Antibody Fv design against a DUF4911 domain-containing protein from Bacilli

Target sequence: MESMIIPKKETLIYFDKVDSWILSEEITDNGIILVFKKDTPKEISTLLDIIKDKLDFKIKDYSISN

Starting heavy (HC) and light (LC) chains, each numbered sequentially: VH: QVQLVQSGAEVKKPGSSVKVSCKASGGSISSQLISWVRQAPGQGLEWMGWILHLFGKLNYAQKFQGRVIITADESSNTAYMELNSLKSEDTAVYYCAKARHAVIFPDGGIYGTAIAIWGQGTMVTVSS VL: DIVLTQTPLSLPVSLGDQASISCRSSQSLLSSDGITALHWYLQKPGQSPKLLIYKVSNRYSGVPDRFSGSGSGTDFTLKISRVEAEDLGVYFCSQTAQGTPYTFGAGTKLELK

Structure prediction before any mutation:
Amino acid sequence: MESMIIPKKETLIYFDKVDSWILSEEITDNGIILVFKKDTPKEISTLLDIIKDKLDFKIKDYSISN
Amino acid sequence: QVQLVQSGAEVKKPGSSVKVSCKASGGSISSQLISWVRQAPGQGLEWMGWILHLFGKLNYAQKFQGRVIITADESSNTAYMELNSLKSEDTAVYYCAKARHAVIFPDGGIYGTAIAIWGQGTMVTVSS
Amino acid sequence: DIVLTQTPLSLPVSLGDQASISCRSSQSLLSSDGITALHWYLQKPGQSPKLLIYKVSNRYSGVPDRFSGSGSGTDFTLKISRVEAEDLGVYFCSQTAQGTPYTFGAGTKLELK
């Protein structure tokens, strides 16, 4: 273990609460575009909107699958 | 959802090279973290390396450093794994596979996620 | 490299049995980033591996709830509460820890008695 980065609190919340709802992703040079599962609860998208600008990485956009 | 379709089986002689292709559909190959994993007959799985083409990032397992070349071509939406100086112990099924989710941290590390979507595999037989 | 040791290597069962498969890593997978990147796969005869469980305990999409994962540090377990015929095959644990090559366990063959 040569590099140890302590993630921001919001990044830990993301991996704990949000990550499991991801259906697909597209990585772009300007951030990640995420598609979430059809049955994703509204509280997950609300949480993501609160934390996304505080993450250790950039989310460009997201949507819920039909 | 991304699907990965690989090139057909190959029979090779020792000392030669093989180049296995992995064509993506349902998404861009360059936007995915793509791993190559092989499985010798009756054996377990062995990770060979990954590519994240959009960012020009590559990571090779030490064992294959110098013999493996992993590339991608955005125009054909295809990743490739070339293995040189083949030996009989390179006989295996070769898989390309994409990560479920990949995150790039400020240190340049790739975090988070299991290999989720696998190609059908390509049998490469090395015999004299 | 992180070595993953699976036990047992062969697990004979009857349909409806509970099954338990162990994976032990040569070093702790608990990292300062809070991510324990330990995953489980099933490979059925003639097929590619399929992801079952990621990050210790998260079921992948479409995986039945009879599959569960647990563990921390170096000791991890996959459990199947009631084995069905479709569950037969070889189970692998895998790790994708930061700063080290990805590695796999040698596999556990779940097979009928």
């Amino acid at each position: 273990m040569e590099s140890m980065i302590i993630p921001k609190k919001e990044t830990l919340i993301y991996f704990d609460k949000v990550d499991s709802w991801i259906l697909s992703e597209e990585i772009t040079d300007n951030g990640i575009i995420l598609v979430f599962k059809k049955d994703t609860p509204k509280e997950i998208s609300t949480l993501l909107d609160i934390i996304k600008d505080k993450l250790d990485f950039k989310i460009k956009d997201y949507s819920i699958s039909n | 959802q991304v699907q990965l379709v690989q090139s057909g089986a190959e029979v090779k002689k020792p000392g030669s090279s093989v180049k296995v292709s992995c064509k993506a559909s349902g998404g861009s190959i360059s936007s995915q973290l793509i791993s190559w994993v092989r499985q010798a007959p009756g054996q377990g799985l062995e990770w060979m390396g990954w590519i994240l083409h959009l960012f020009g990032k590559l990571n090779y397992a030490q064992k294959f450093q110098g013999r493996v070349i992993i590339t991608a071509d955005e125009s054909s939406n295809t990743a490739y794994m070339e293995l040189n100086s083949l030996k009989s112990e390179d006989t295996a099924v070769y898989y390309c596979a994409k990560a479920r989710h990949a995150v790039i941290f400020p240190d340049g590390g790739i975090y988070g996620t299991a290999i989720a979507i696998w190609g059908q595999g390509t049998m490469v037989t090395v015999s004299s | 490299d992180i070595v993953l040791t699976q036990t047992p290597l062969s697990l004979p069962v009857s349909l409806g049995d509970q099954a338990s498969i162990s994976c032990r890593s040569s070093q702790s997978l608990l990292s300062s980033d809070g991510i324990t990147a330990l995953h489980w796969y099933l490979q059925k005869p003639g097929q590619s591996p399929k992801l079952l469980i990621y990050k210790v305990s998260n079921r992948y999409s479409g995986v039945p709830d009879r599959f569960s994962g647990s563990g921390s540090g170096t000791d991890f377990t996959l459990k199947i509460s009631r084995v069905e015929a479709e569950d037969l095959g070889v189970y692998f644990c895998s790790q994708t820890a930061q700063g080290t090559p990805y590695t796999f366990g040698a596999g556990t063959k779940l097979e009928l008695k």

Binding was never measured; all structures and outcomes here were computed predictions.

Step 1. H to I at HC position 101, D to W at HC position 107 and I to W at LC position 35 together gave a predicted loss. In CDR-H3, H101 had hydrogen-bonded to target Y14 and E25, and D107 to target S3, while I35 in CDR-L1 had rested against target F15. Isoleucine cannot make the histidine's bonds, but the variant could not be placed reliably, so the cause remained open.

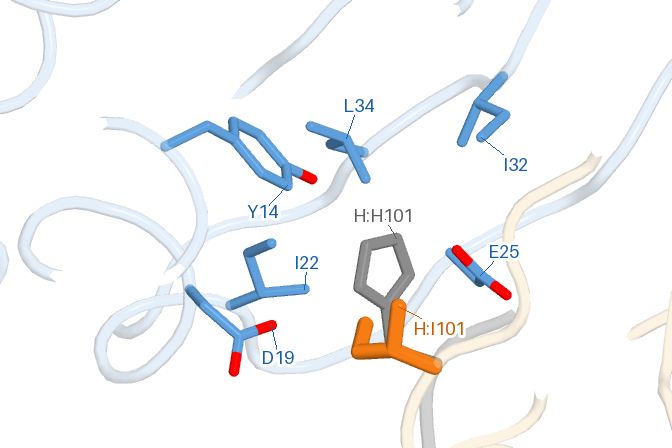
HC H to I at position 101 near target Y14, I22 and E25, with the old side chain gray, the new one orange and target residues blue. Throughout, dashed lines are the polar contacts of just the one model drawn; only those that persist from model to model count as bonds in the text.

Step 2. With A to V at HC position 102, in CDR-H3, the design ranked lower. Valine kept the backbone hydrogen bond to target E25 and reached target I27, but HC R100 lost its bond to the backbone of target D19. The branched side chain may have nudged the loop.

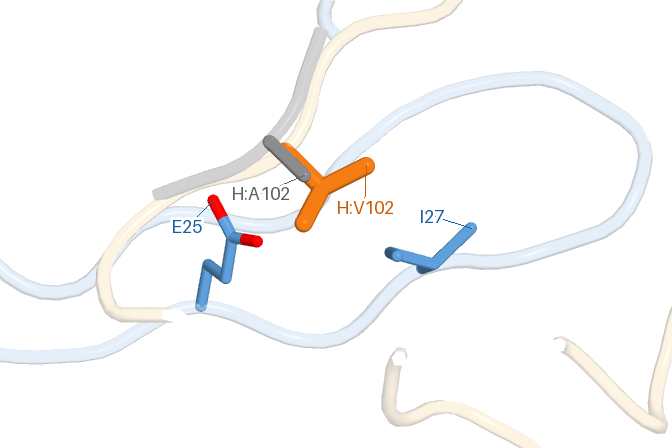
HC A to V at position 102, beside target E25 and I27.

Step 3. The HC changes S to Y at position 31, F to M at position 55 and I to L at position 104 underperformed in silico. S31 in CDR-H1 had hydrogen-bonded to the backbone of target I27, F55 in CDR-H2 had leaned on that residue, and I104 had only grazed the target. Tyrosine might have crowded this strand, though no dependable pose emerged to show it.

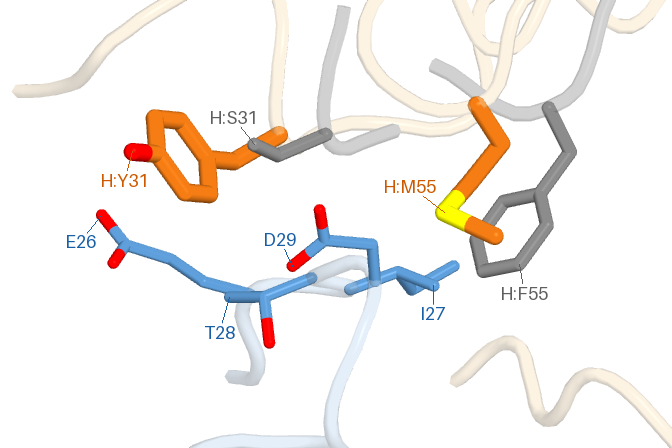
HC S to Y at position 31 and F to M at position 55, near target E26 to D29.

Step 4. Q to E at HC position 32 and R to L at HC position 100 produced a large predicted loss. R100 had formed a salt bridge with target D19, which leucine cannot do, and Q32 had lain near target E25, where glutamate could be repelled. Either was a plausible cause, but the variant's placement was uncertain.

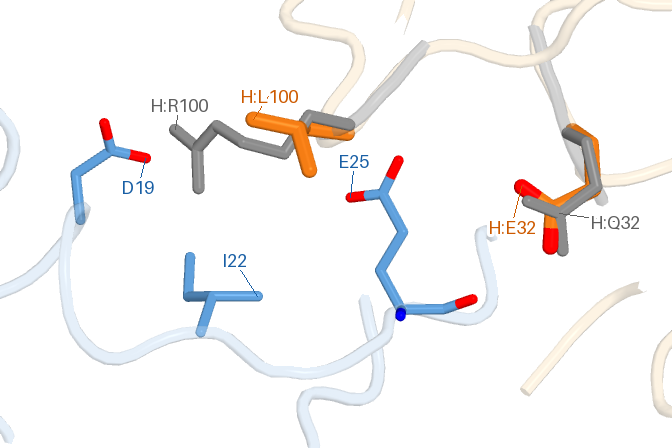
HC R to L at position 100 and Q to E at position 32, laid onto the parent's pose near target D19, I22 and E25.

Step 5. A to V at HC position 102 with D to Y at LC position 33 improved the modelled interface, and this became the parent. In CDR-L1, aspartate had only skirted target P7 and L12, whereas tyrosine lay against target I5, P7, T11 and D56. Valine behaved as in step 2, where it had lost on its own, so the gain probably came from an aromatic ring covering this partly nonpolar patch.

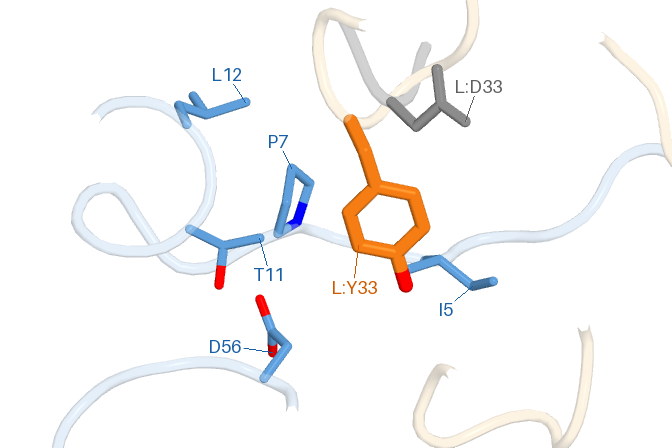
LC D to Y at position 33, among target I5, P7, T11, L12 and D56.

Step 6. P to F at HC position 106, in CDR-H3, gave a predicted gain and was carried forward. Proline had contacted only target D56. Phenylalanine spread across target D56, F57 and K58 and formed a backbone-to-backbone hydrogen bond with D56, while neighboring HC F105 gained contact with target F57. Both the ring and the backbone NH, which proline lacks, may have helped.

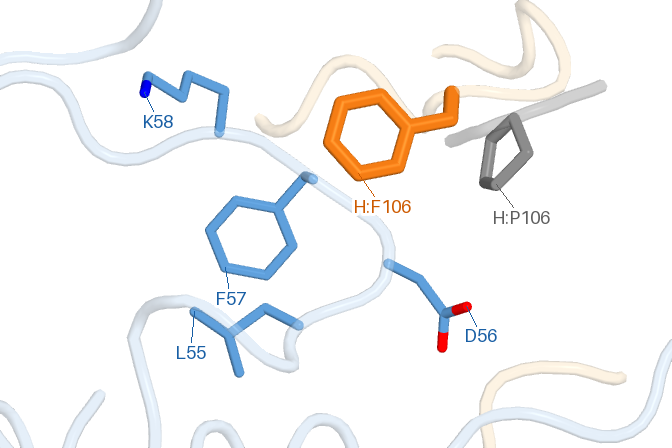
HC P to F at position 106, beside target L55 to K58.

Step 7. After F to G at HC position 106 and Y to H at LC position 33, the modelled interface deteriorated sharply. Glycine kept the backbone bond to target D56 but had no side chain to cover that loop. Histidine touched target D56 in place of I5 and P7. Lost nonpolar contact at either site could have been responsible.

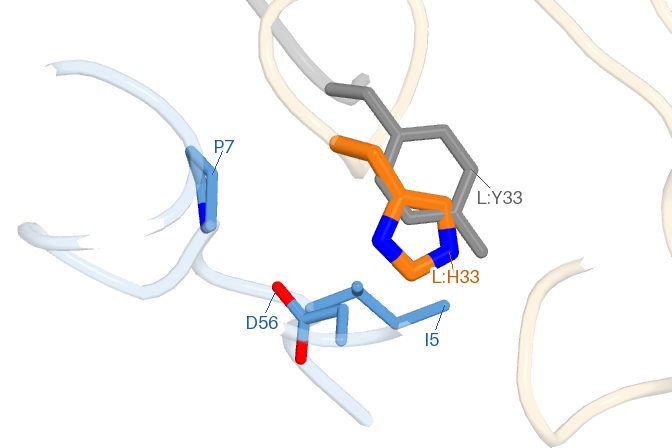
LC Y to H at position 33, near target I5, P7 and D56.

Step 8. F to P at HC position 105, in CDR-H3, was predicted to impair binding. The ring had sat against target F15, D56 and F57, whereas proline only brushed the last two. This suggested that the target's aromatic patch needed a large hydrophobic partner, although proline could also have constrained the loop.

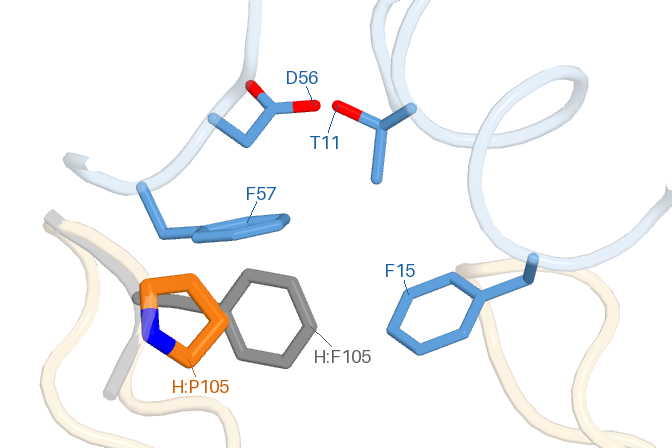
HC F to P at position 105, near target T11, F15, D56 and F57.

Step 9. F to V at HC position 55 with Y to W at HC position 111 ranked about level, and the parent stayed. Valine gave up contacts with target I27, T28 and D29, while tryptophan in CDR-H3 reached target F15, which tyrosine had not steadily touched. The effects may have cancelled, or both may have been small.

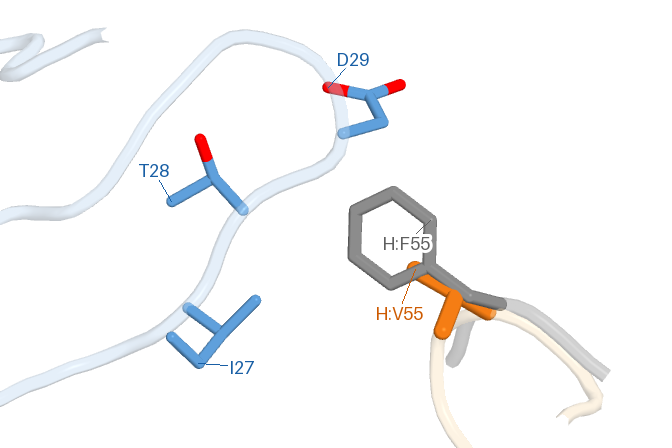
HC F to V at position 55, beside target I27, T28 and D29.

Step 10. R to Y at HC position 100 and V to Y at HC position 102 ranked far lower. Y100 traded the salt bridge with target D19 for contact with target L23 and a bond to its backbone. Y102 still touched target I27 but lost the backbone bond to target E25. HC H101 picked up bonds to both D19 and E25, but HC S31 and L54 lost packing against I27, suggesting a less favorable seating.

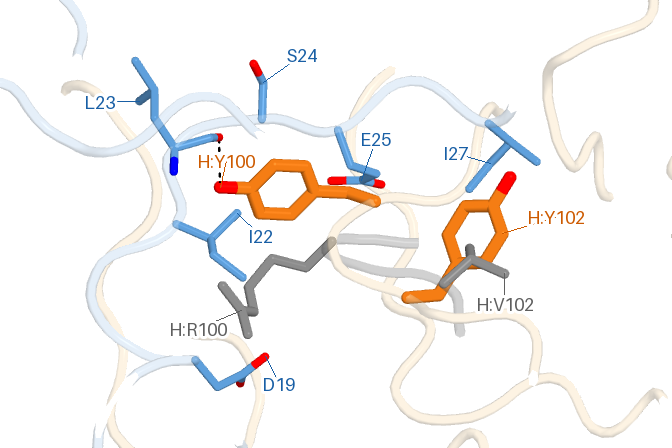
HC R to Y at position 100 and V to Y at position 102, near target D19, L23, E25 and I27.

Step 11. S to K at HC position 28, F to P at HC position 106 and Y to D at LC position 33 underperformed heavily in silico. Position 28 made no lasting target contact with either residue. Proline lost the backbone bond and most of the contact with target D56 to K58, and aspartate kept target P7 but not I5. Undoing both earlier aromatic changes was the likely cause.

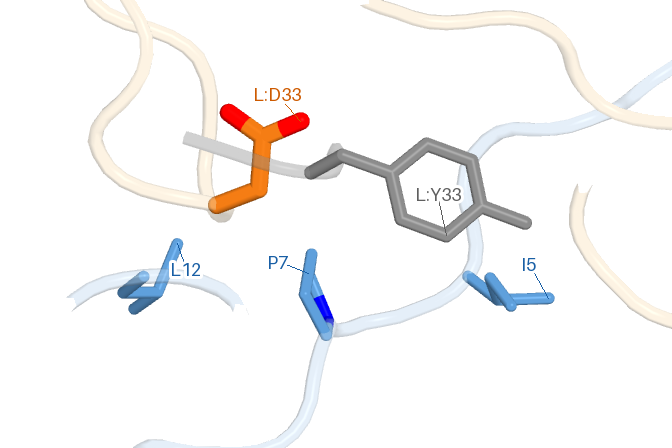
LC Y to D at position 33, near target I5, P7 and L12.

Step 12. For F to W at HC position 106, the result was a predicted loss. Tryptophan kept phenylalanine's contacts with target D56, F57 and K58 and added a hydrogen bond to the backbone of target L55. The contacts did not explain the result; the larger ring may have fitted less comfortably.

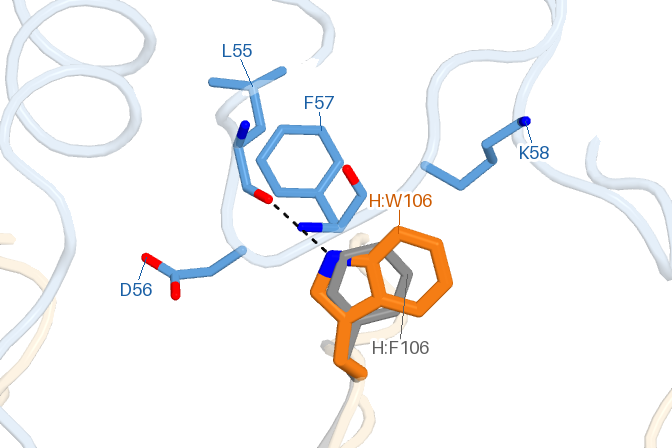
HC F to W at position 106, beside target L55 to K58.

Step 13. R to E at HC position 100 and Y to F at LC position 33 were predicted to impair binding severely. Glutamate replaced the partner of target D19 with a like charge, and HC H101 lost its side-chain bonds to target Y14 and E25. Phenylalanine retained target I5 and P7, adding contact with target D56 and a backbone bond to I5. The charge reversal therefore seemed the likelier cause.

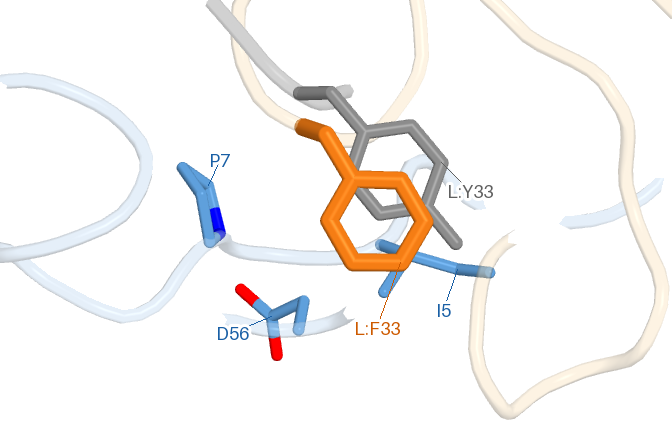
LC Y to F at position 33, near target I5, P7 and D56.

Step 14. I to V at both HC positions 104 and 110 outperformed the parent in silico and replaced it. These CDR-H3 residues were peripheral: position 104 only skimmed the target, and position 110 had no stable contact. Elsewhere, HC F55 lost target T28 and LC Y33 lost target I5, so the contacts did not account for the gain.

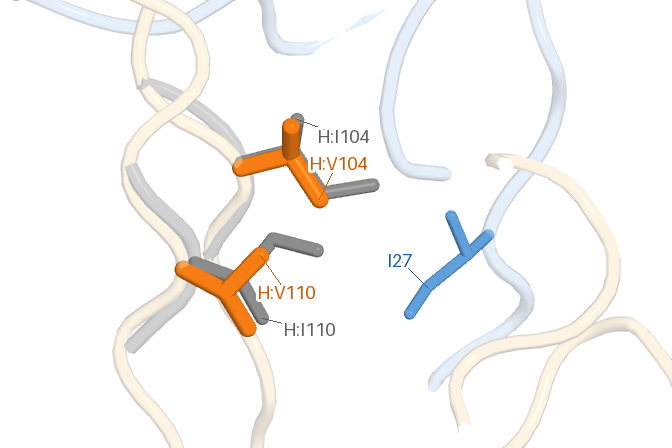
HC I to V at positions 104 and 110, with target I27.

Step 15. With F to L at HC position 106 and G to H at LC position 99, the modelled interface deteriorated. Leucine held target D56 and F57, including the backbone bond, but no longer reached K58. Histidine in CDR-L3 made only glancing contact with target S3. Reduced coverage of the target loop may have mattered, though the changes were not separated.

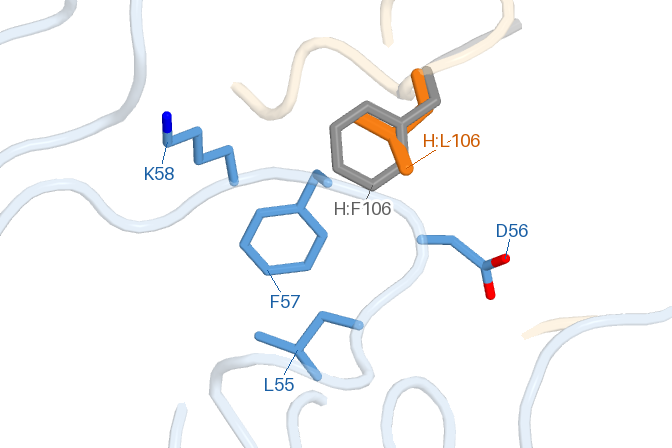
HC F to L at position 106, beside target L55 to K58.

Step 16. R to L at HC position 100, F to S at HC position 105 and Y to L at LC position 54 brought a large predicted loss. L100 lacked arginine's salt bridge to target D19 and its bonds to the backbone of target D19 and I22. Serine left target F15 and scarcely met D56 and F57. Leucine at the LC framework position lost the tyrosine's bond to the backbone of target S20, and LC K55 lost its bond to that of target F15. No single loss could be blamed.

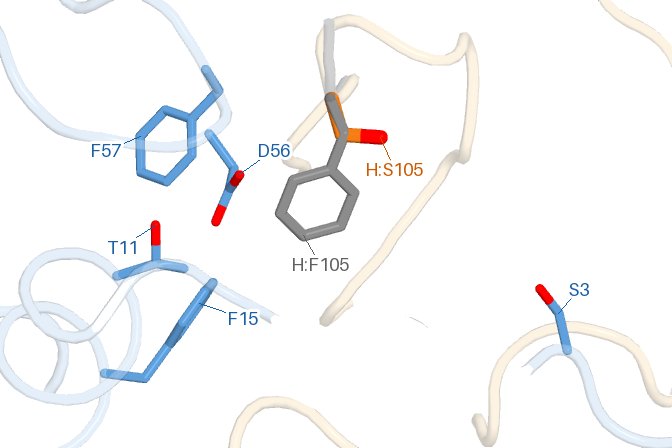
HC F to S at position 105, near target F15, D56 and F57.

Step 17. V to H at HC position 102 ranked lower. Histidine preserved the backbone bond to target E25 and the contact with target I27, and added a side-chain bond to E25. The contacts gave no clear reason, but as in step 2, extra bulk beside this strand may have been unfavorable.

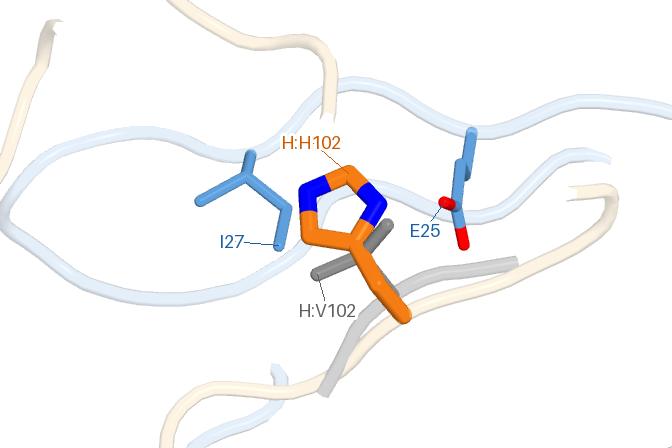
HC V to H at position 102, beside target E25 and I27.

Step 18. Q to L at HC position 32, T to D at HC position 113 and Q to P at LC position 98 yielded a predicted gain and were kept. None of the old residues had steadily contacted the target. L32 still did not, P98 just reached target E2, and D113 in CDR-H3 put a like charge near target D19, which would normally be unfavorable. HC S31 gained a bond to the backbone of target I27 but lost packing there, and HC H101 shifted its packing from target E25 to D19. The source of the gain remained unclear.

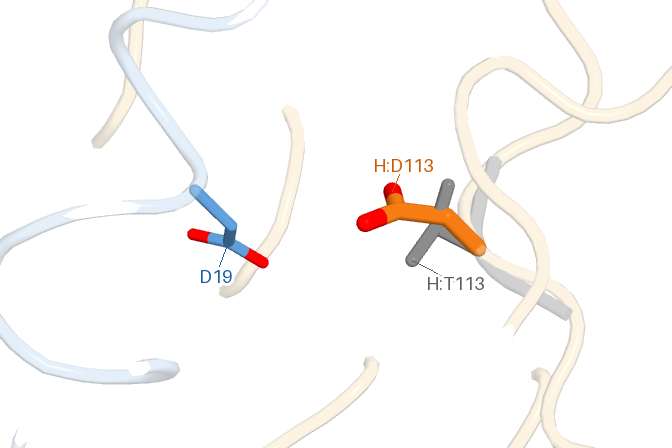
HC T to D at position 113, near target D19.

The design from step 18 was the best overall. It ranked far higher than the start and had a confidently predicted interface. It carried HC L32, V102, V104, F106, V110 and D113, and LC Y33 and P98.

Final sequences: VH: QVQLVQSGAEVKKPGSSVKVSCKASGGSISSLLISWVRQAPGQGLEWMGWILHLFGKLNYAQKFQGRVIITADESSNTAYMELNSLKSEDTAVYYCAKARHVVVFFDGGVYGDAIAIWGQGTMVTVSS VL: DIVLTQTPLSLPVSLGDQASISCRSSQSLLSSYGITALHWYLQKPGQSPKLLIYKVSNRYSGVPDRFSGSGSGTDFTLKISRVEAEDLGVYFCSQTAPGTPYTFGAGTKLELK

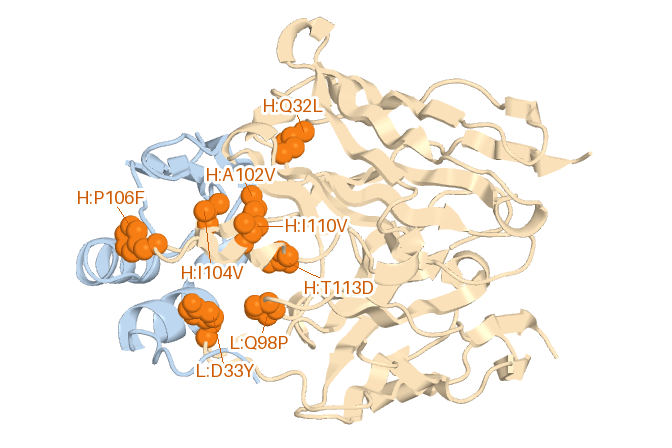
The final complex, with the target pale blue, the binder pale orange and side chains that differ from the start as orange spheres.

The predictions favored a binder with aromatic side chains against the target's nonpolar patches: phenylalanine at HC 105 for target F15 and F57, phenylalanine with a free backbone NH at HC 106 for target D56 to K58, and tyrosine at LC 33 around target P7. They also favored positive charge facing target D19, supplied by HC R100 and LC K55. Every variant lacking R100 ranked far lower, although each carried other changes. HC H101 provided hydrogen bonds to target Y14 and E25, and a small residue at HC 102 suited the backbone bond to E25, while HC L54 and F55 covered target I27. The predictions argued against removing R100, enlarging HC 102, placing proline at HC 105 or 106, and growing HC 106 to tryptophan. An extra hydrogen bond alone did not assure better predicted binding.